# A nanobody against an SCP domain-containing protein

The target was an SCP domain-containing protein from the Terrabacteria group.

Target sequence: MLAQVVVLTNREREKAGLAPLGVDPMLCAAADAHSRDMAARDFFAHTSPDGRTVSDRVTALGYRYSRVAENIAAGQTTAEEVVTGWMNSPGHRANILIPQLRQIGVGHATGGEYGTYWTQVFGTQL

Starting nanobody, numbered sequentially along the chain: QVQLVESGGGLVQPGGSLRLSCAASGFTISNYSFNWYRQVPGQGLEWVTSITTRFRAFYADSVKGRFTVSRDNPKSTVSLQMNSLKPEDTGVYYCMAEDAYEVNNKHWGQGTQVTVSS

Modelled complex:
């Protein structure tokens, strides 16, 4: 499921003439933790209910970067649904298509009011 | 046009209370999480509190038990009740609205000054 999110994301980047992203374990850990946190604390936002941003979350894991971005989704049950949903949203699509990106991490959790939470973290390492 | 306007700041003695308001216009707030931050001069922004689209509230340890955040979606307002104020609560308080469904869609207010001094 998570590997399929990466594959589908990279297909959209290829269609746009962009380089594929490599999976980064620190970005995956950040994405997984955020997805689990959204499910456990029942919130749906990029900013955690302790004030932490995606930048804070990846930095805490040792990821040093020139660029970071994040997409989230809730309620989708397949990789195809979530990537299609992101590509149909101008802000989410813009993040996927940032030319300077080099790495991706993905996370997924079940629970909370929406039943599922998905996180996609992008980065360009220093 | 989307706008957030904070109000209710002022000068208060230690132990006093203030109620801040964040009034939203140009959008329906039901899909937005709200956050209060404060800026102490010479320092970065400090997260103070959050309230989710489902009315769950979260607080920084430094304000737990003294501050209460609430939202009134029909009136497009978010409020911050600040009790037992301390000099270290002094700063410019900003509200920030974040869209639950669209990434990178954040709206900030202009800030309201809170000064706690005897």
């Amino acid at each position: 499921m998570l590997a399929q999110v990466v594959v589908l994301t990279n297909r959209e980047r290829e269609k746009a003439g962009l380089a594929p992203l490599g999976v980064d374990p620190m970005l995956c850990a950040a994405a997984d933790a955020h997805s689990r946190d959204m499910a456990a604390r029942d919130f749906f936002a990029h900013t955690s209910p302790d004030g932490r941003t995606v930048s804070d979350r990846v930095t805490a894991l040792g990821y040093r970067y020139s660029r970071v971005a994040e997409n989230i989704a809730a309620g989708q049950t397949t990789a195809e649904e979530v990537v299609t949903g992101w590509m149909n949203s101008p802000g989410h699509r813009a993040n996927i298509l940032i030319p300077q990106l080099r790495q991706i991490g993905v996370g997924h959790a079940t629970g909370g009011e929406y039943g599922t939470y998905w996180t996609q973290v992008f980065g360009t390492q220093l | 046009q989307v706008q957030l306007v904070e109000s209710g700041g002022g000068l208060v003695q230690p132990g006093g209370s203030l109620r801040l308001s964040c009034a939203a216009s140009g959008f329906t707030i039901s899909n937005y999480s709200f956050n209060w931050y404060r800026q102490v001069p010479g320092q970065g922004l400090e997260w103070v509190t959050s309230i989710t689209t489902r009315f769950r509230a979260f607080y920084a340890d430094s304000v737990k038990g003294r501050f209460t955040v609430s939202r009134d979606n029909p009136k497009s307002t978010v409020s911050l009740q600040m009790n037992s104020l301390k000099p270290e609560d002094t700063g410019v308080y900003y509200c920030m609205a974040e869209d639950a469904y669209e990434v990178n869609n954040k709206h900030w207010g202009q800030g309201t000054q809170v000064t706690v001094s005897s």

All structures were predicted, and each effect came from comparing modelled interfaces rather than from measurement.

## CDR2 and the neighbouring loops

Round 1 introduced R56D into CDR2 of the starting design, and predicted binding was weaker. The binder's Arg56 had lain against target Asp42 and hydrogen-bonded to the backbone of target Arg41. Aspartate cannot donate that bond and would bring a negative charge close to Asp42, either of which could explain the loss. The variant could not be placed reliably on the target, and the starting design remained the current lead.

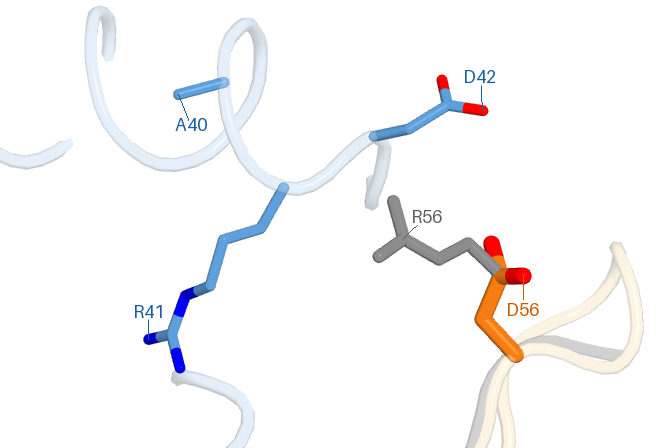
R56D laid onto the earlier design's pose near target Arg41 and Asp42, with the old side chain in gray, the new one in orange and the target's residues in blue. These views use one predicted model apiece and draw its polar contacts as dashes; the text follows the consensus of the predictions, so the two can differ.

Round 2 combined S50K+R54G+R56F+Y101F, with a negative predicted effect. In the binder's CDR2, Ser50 had only grazed the target, whereas Arg54 had formed a salt bridge with target Asp42 and rested on Glu113 and Tyr114. In CDR3, Tyr101 had packed against target Phe44 and hydrogen-bonded to Tyr114. Removing both arginines and the tyrosine hydroxyl plausibly cost polar interactions, but the new binding geometry was uncertain and no single mutation could be blamed.

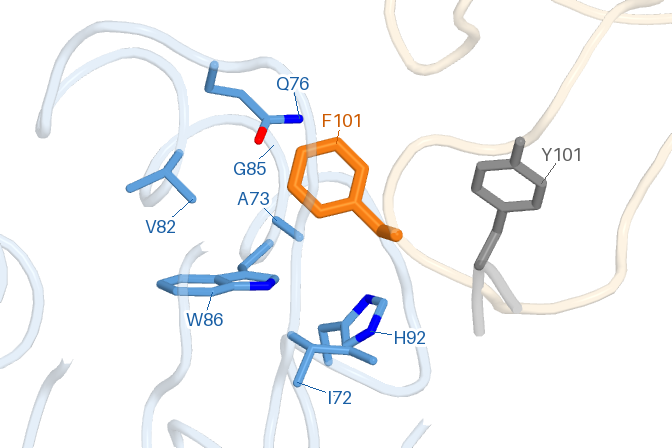
The Y101F mutation of round 2, shown with target residues including Ile72, Trp86 and His92.

S50Y, tested alone in round 3, was predicted to diminish binding. The small serine had made only glancing contact with target Ser48 and Pro49. No dependable arrangement emerged for the tyrosine variant, so its contacts were unknown. One reading, compatible with the lysine in round 2, is that this position had little room for a larger side chain.

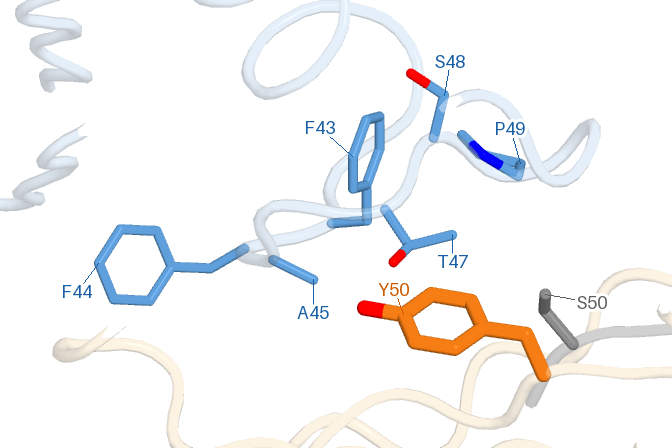
S50Y beside the target loop that includes Phe43, Thr47, Ser48 and Pro49.

In round 4, CDR2 received F58H, and the modelled interface deteriorated. The binder's Phe58 had rested against target Arg41 and Pro49, whose aliphatic portions suit a nonpolar ring. Histidine is also flat, but smaller and more polar, and probably matched that surface less well, although its placement was unresolved.

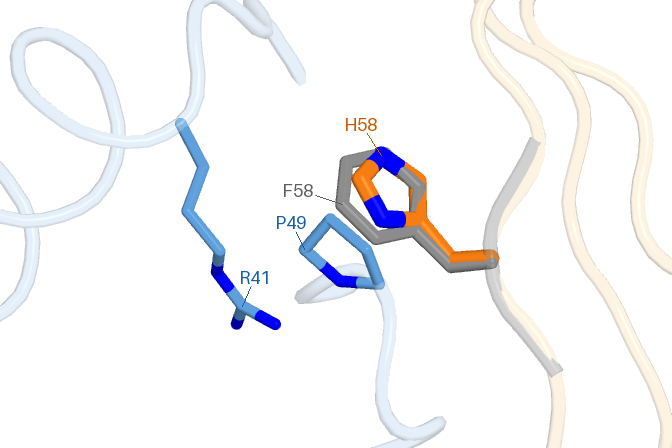
F58H laid onto the earlier design's pose, with target Arg41 and Pro49.

Round 5 made S33A in CDR1, which was predicted to impair binding. The binder's Ser33 had merely brushed target Phe44 and Ala45, and the alanine variant gave no trustworthy pose. These contacts did not explain why losing the hydroxyl mattered.

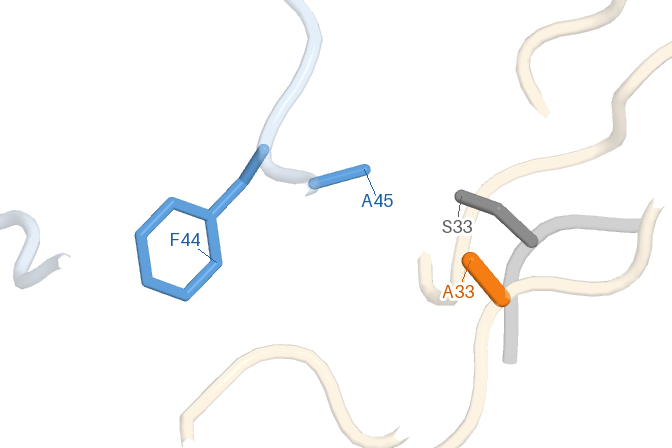
S33A next to target Phe44 and Ala45.

With F58Q in round 6, predicted binding became far weaker. A flexible, polar amide replaced the ring that had covered target Arg41 and Pro49, and the complex could not be modelled with confidence. Together with the histidine result, this suggested that the patch favoured a hydrophobic ring, with a polar ring a lesser loss than none at all. The starting design was still the current lead.

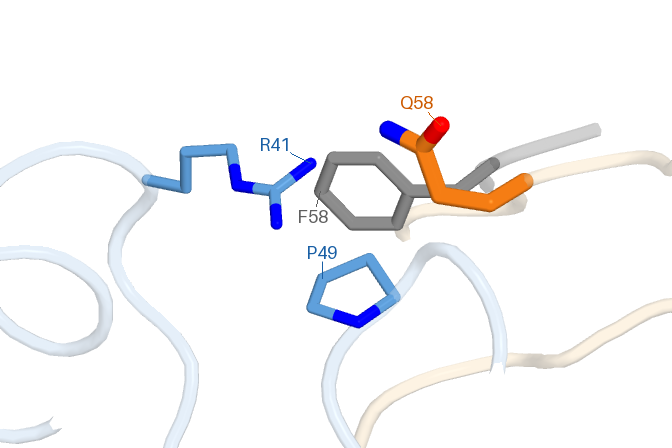
F58Q with target Arg41 and Pro49.

## CDR3 and CDR2 along the target's loops

Round 7 placed A100P in CDR3, and the modelled interface improved. The binder's Ala100 had scarcely reached target Phe44 and Ile72, whereas proline packed against Phe44. Proline pairs well with aromatic rings and also restricts the backbone, so both packing and a steadier loop may have contributed. Although binder Asn104 lost its hydrogen bond to target Asn95, the variant became the current lead.

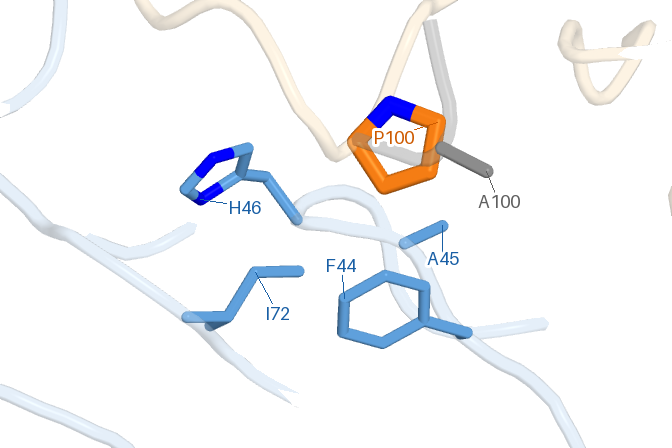
A100P among target Phe44, Ala45, His46 and Ile72.

Round 8 added R56S to that design, and the predicted effect was strongly negative. In the current lead, Arg56 had formed a salt bridge with target Asp42, besides packing against it and bonding to the backbone of target Arg41. Serine is uncharged and was probably too short to span the gap. The variant had no reliable docking geometry and was set aside.

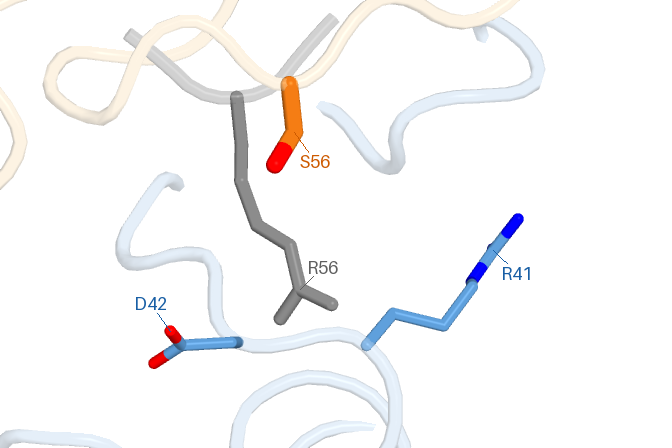
R56S near target Arg41 and Asp42.

The CDR3 mutation E102S, in round 9, was predicted to diminish binding. Glu102 had hydrogen-bonded to target Ser89 and the Gly91 backbone in the starting design, but in the current lead it only skimmed those residues and His92. Serine retained just a faint contact with target His92. Loss of the negative charge may have mattered, though such light contacts offered no firm explanation. Glutamate stayed.

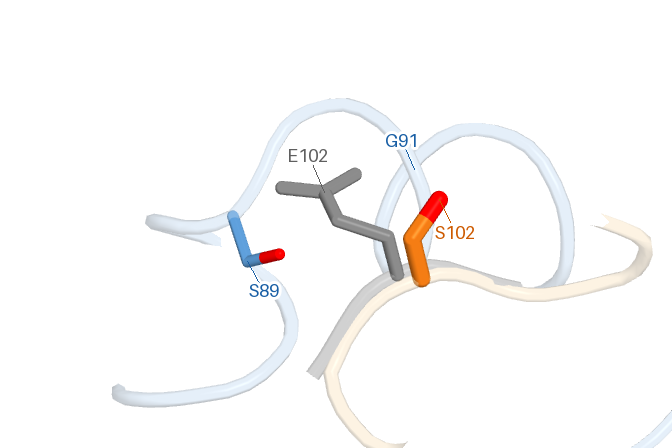
E102S with target Ser89 and Gly91.

For F55G in round 10, the predicted effect was positive. Neither phenylalanine nor glycine at this CDR2 position made persistent contact with the target, so direct interactions did not account for the gain. Glycine permits backbone angles that other residues disfavour and may have eased the turn between binder Arg54 and Arg56. The mutation joined A100P in the current lead.

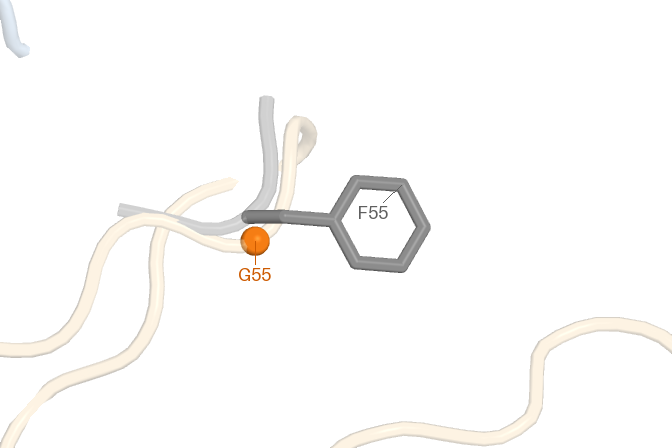
F55G, with no target residue close enough to be drawn.

## The surface around target His46 and His92

Round 11 brought T52M+A57T+Y101N+V103M, and predicted binding was far stronger. In CDR2, Met52 lay against target Phe43 as threonine had, while position 57 made no lasting contact before or after. In CDR3, Tyr101 had by then been only fleetingly near target Ser89 and His92, whereas the smaller Asn101 settled against His92. Binder Val103 had packed against target Gly91, His92 and Asn95; Met103 instead reached His46, Val54, Ala69 and Glu70.

Methionine's long, flexible side chain may have suited this partly nonpolar site. Elsewhere, binder Arg54 gained a hydrogen bond to target Tyr114, and binder Arg56 and Phe58 gained packing against target Asp42 and Phe43, respectively. No variant isolated any of the four mutations, so the credit belonged to the set, which was carried forward whole.

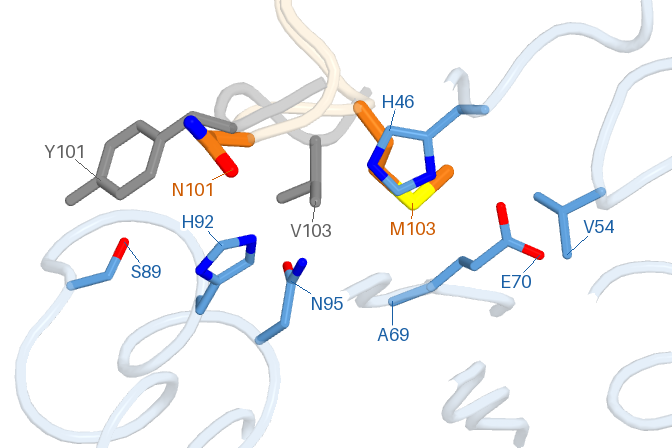
V103M and Y101N with target residues including His46, Val54, Ala69, Glu70 and His92.

After E102R in round 12, the modelled interface deteriorated. The binder's glutamate had been in marginal contact with target Gly91, and arginine was equally tenuous against target His46 and His92. No salt bridge was made or broken at this position. As with serine, the result hinted at a preference for an acidic residue that the contacts left unexplained, and the current lead was kept.

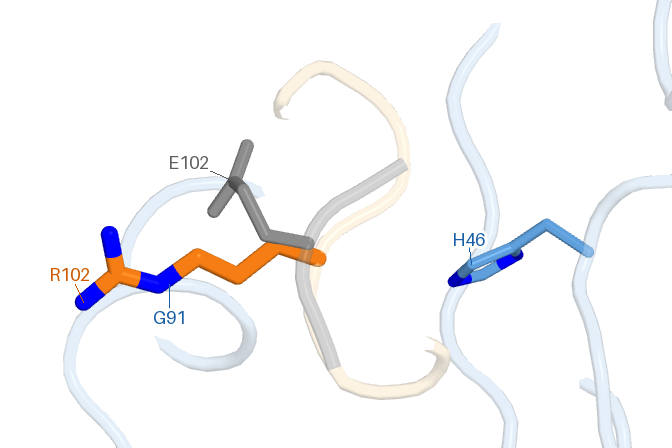
E102R beside target His46 and Gly91.

Round 13 tested the reversion P100A, and predicted binding weakened. Alanine preserved both the packing against target Phe44 and the hydrogen bond from the binder's backbone to target His46. Farther along CDR3, Met103 lost contact with target Val54. With the local contacts unchanged, proline's advantage may have lain in shaping the loop, and it was retained.

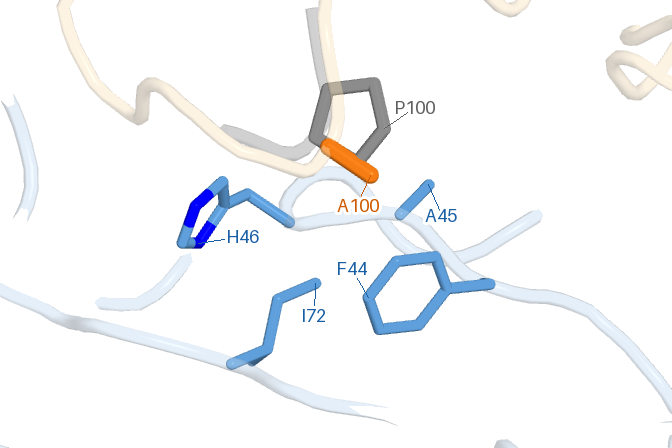
P100A with target Phe44, Ala45, His46 and Ile72.

E102D, in round 14, was predicted to boost binding. Aspartate kept the negative charge on a side chain shorter by one methylene, and it sat against target Gly91, which glutamate had hardly touched. Binder Glu98 also gained packing against target Thr47. Given the serine and arginine results, a compact acid seemed the best fit. Binder Met103 again lost contact with target Val54, so that loss alone was unlikely to explain round 13. This variant became the current lead.

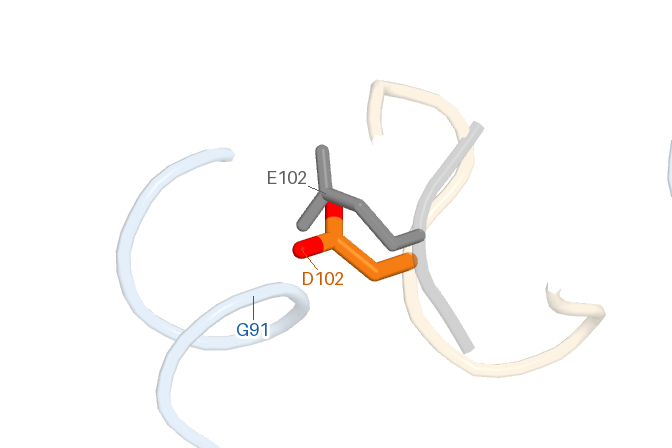
E102D next to target Gly91.

## Contacts with target Phe44 and Asp42

Round 15 introduced P100N, for which the predicted effect was negative. Asparagine still packed against target Phe44 and added a hydrogen bond to its backbone, but the bond from the binder's backbone to target His46 disappeared. Alanine had kept that bond and also fallen short, so the rigidity of the proline ring was a more consistent explanation for both results. Pro100 stayed in place.

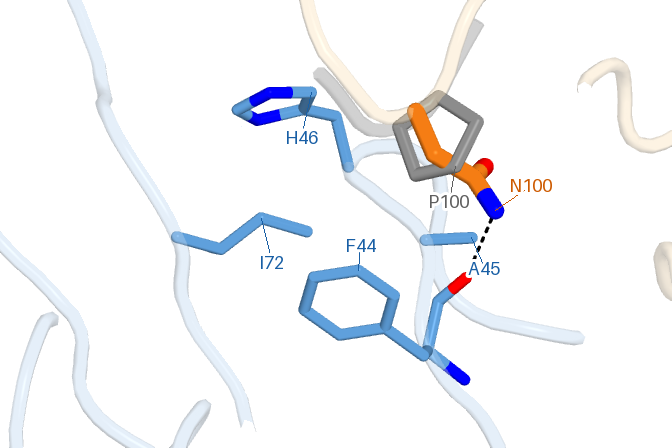
P100N among target Phe44, Ala45, His46 and Ile72.

In round 16, R56Y was predicted to impair binding severely. In the current lead, Arg56 had simply packed against target Asp42. Tyrosine maintained that contact and added a hydrogen bond to target Glu113, so the contacts alone did not explain the decline. Every replacement tried at this position removed a positive charge, which suggested that attraction to this acidic region mattered even without a defined salt bridge.

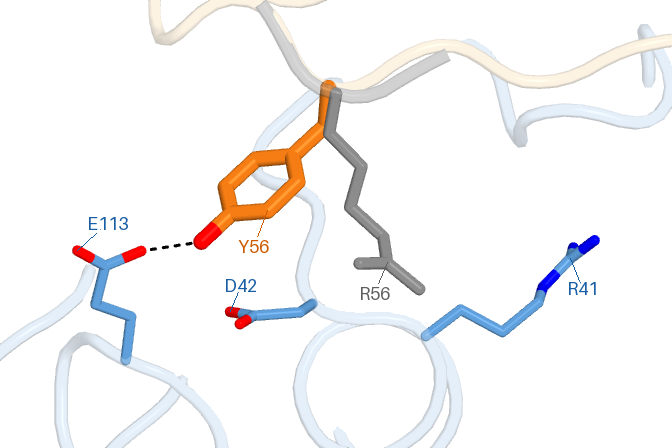
R56Y with target Arg41, Asp42 and Glu113.

## The interface as a whole

The best design was the one from round 14, carrying T52M+F55G+A57T+A100P+Y101N+E102D+V103M. Its predicted binding was far stronger than that of the starting nanobody, and its interface was modelled with confidence.

Final sequence: QVQLVESGGGLVQPGGSLRLSCAASGFTISNYSFNWYRQVPGQGLEWVTSIMTRGRTFYADSVKGRFTVSRDNPKSTVSLQMNSLKPEDTGVYYCMAEDPNDMNNKHWGQGTQVTVSS

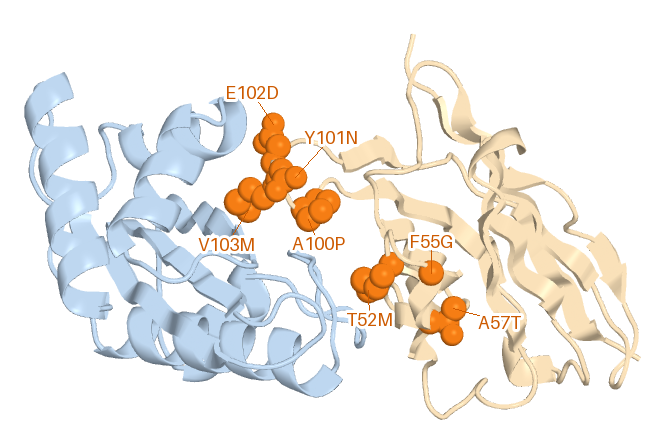
The whole final complex, with the target in pale blue, the binder in pale orange and the side chains that differ from the start as orange spheres.

The predictions favoured a binder that covered the target's stretch from Arg41 to Gly51 with nonpolar packing and hydrogen bonds. Framework Trp47 lay over target Pro49, Asp50 and Gly51, binder Phe58 met target Arg41, Phe43 and Pro49, and binder Met52 also rested on Phe43. Binder Glu98 bonded to the backbone of target His46 and Thr47 and to the Thr47 side chain. Position 58 did best with a hydrophobic aromatic ring. Trp47 and Glu98 were never varied, so their importance was inferred from contacts alone.

Opposite target Asp42 and Glu113, the models favoured positive charge in CDR2, most clearly arginine at 56. Binder Arg54 ended in a salt bridge with target Glu113, though it was never tested alone, and glycine served better than phenylalanine between the two arginines. In CDR3, the preferred residues were proline at 100 against target Phe44 and a short acid at 102 against target Gly91. Asn101 on target His92 and Met103 on target His46, Ala69 and Glu70 were supported only as a group with binder Met52 and Thr57.

The predictions argued against neutral or acidic residues at binder position 56, polar replacements at 58, a bulky side chain at 50, alanine at 33, and giving up either the proline at 100 or the negative charge at 102. At positions 56 and 100, a new hydrogen bond did not make up for the side chain it replaced.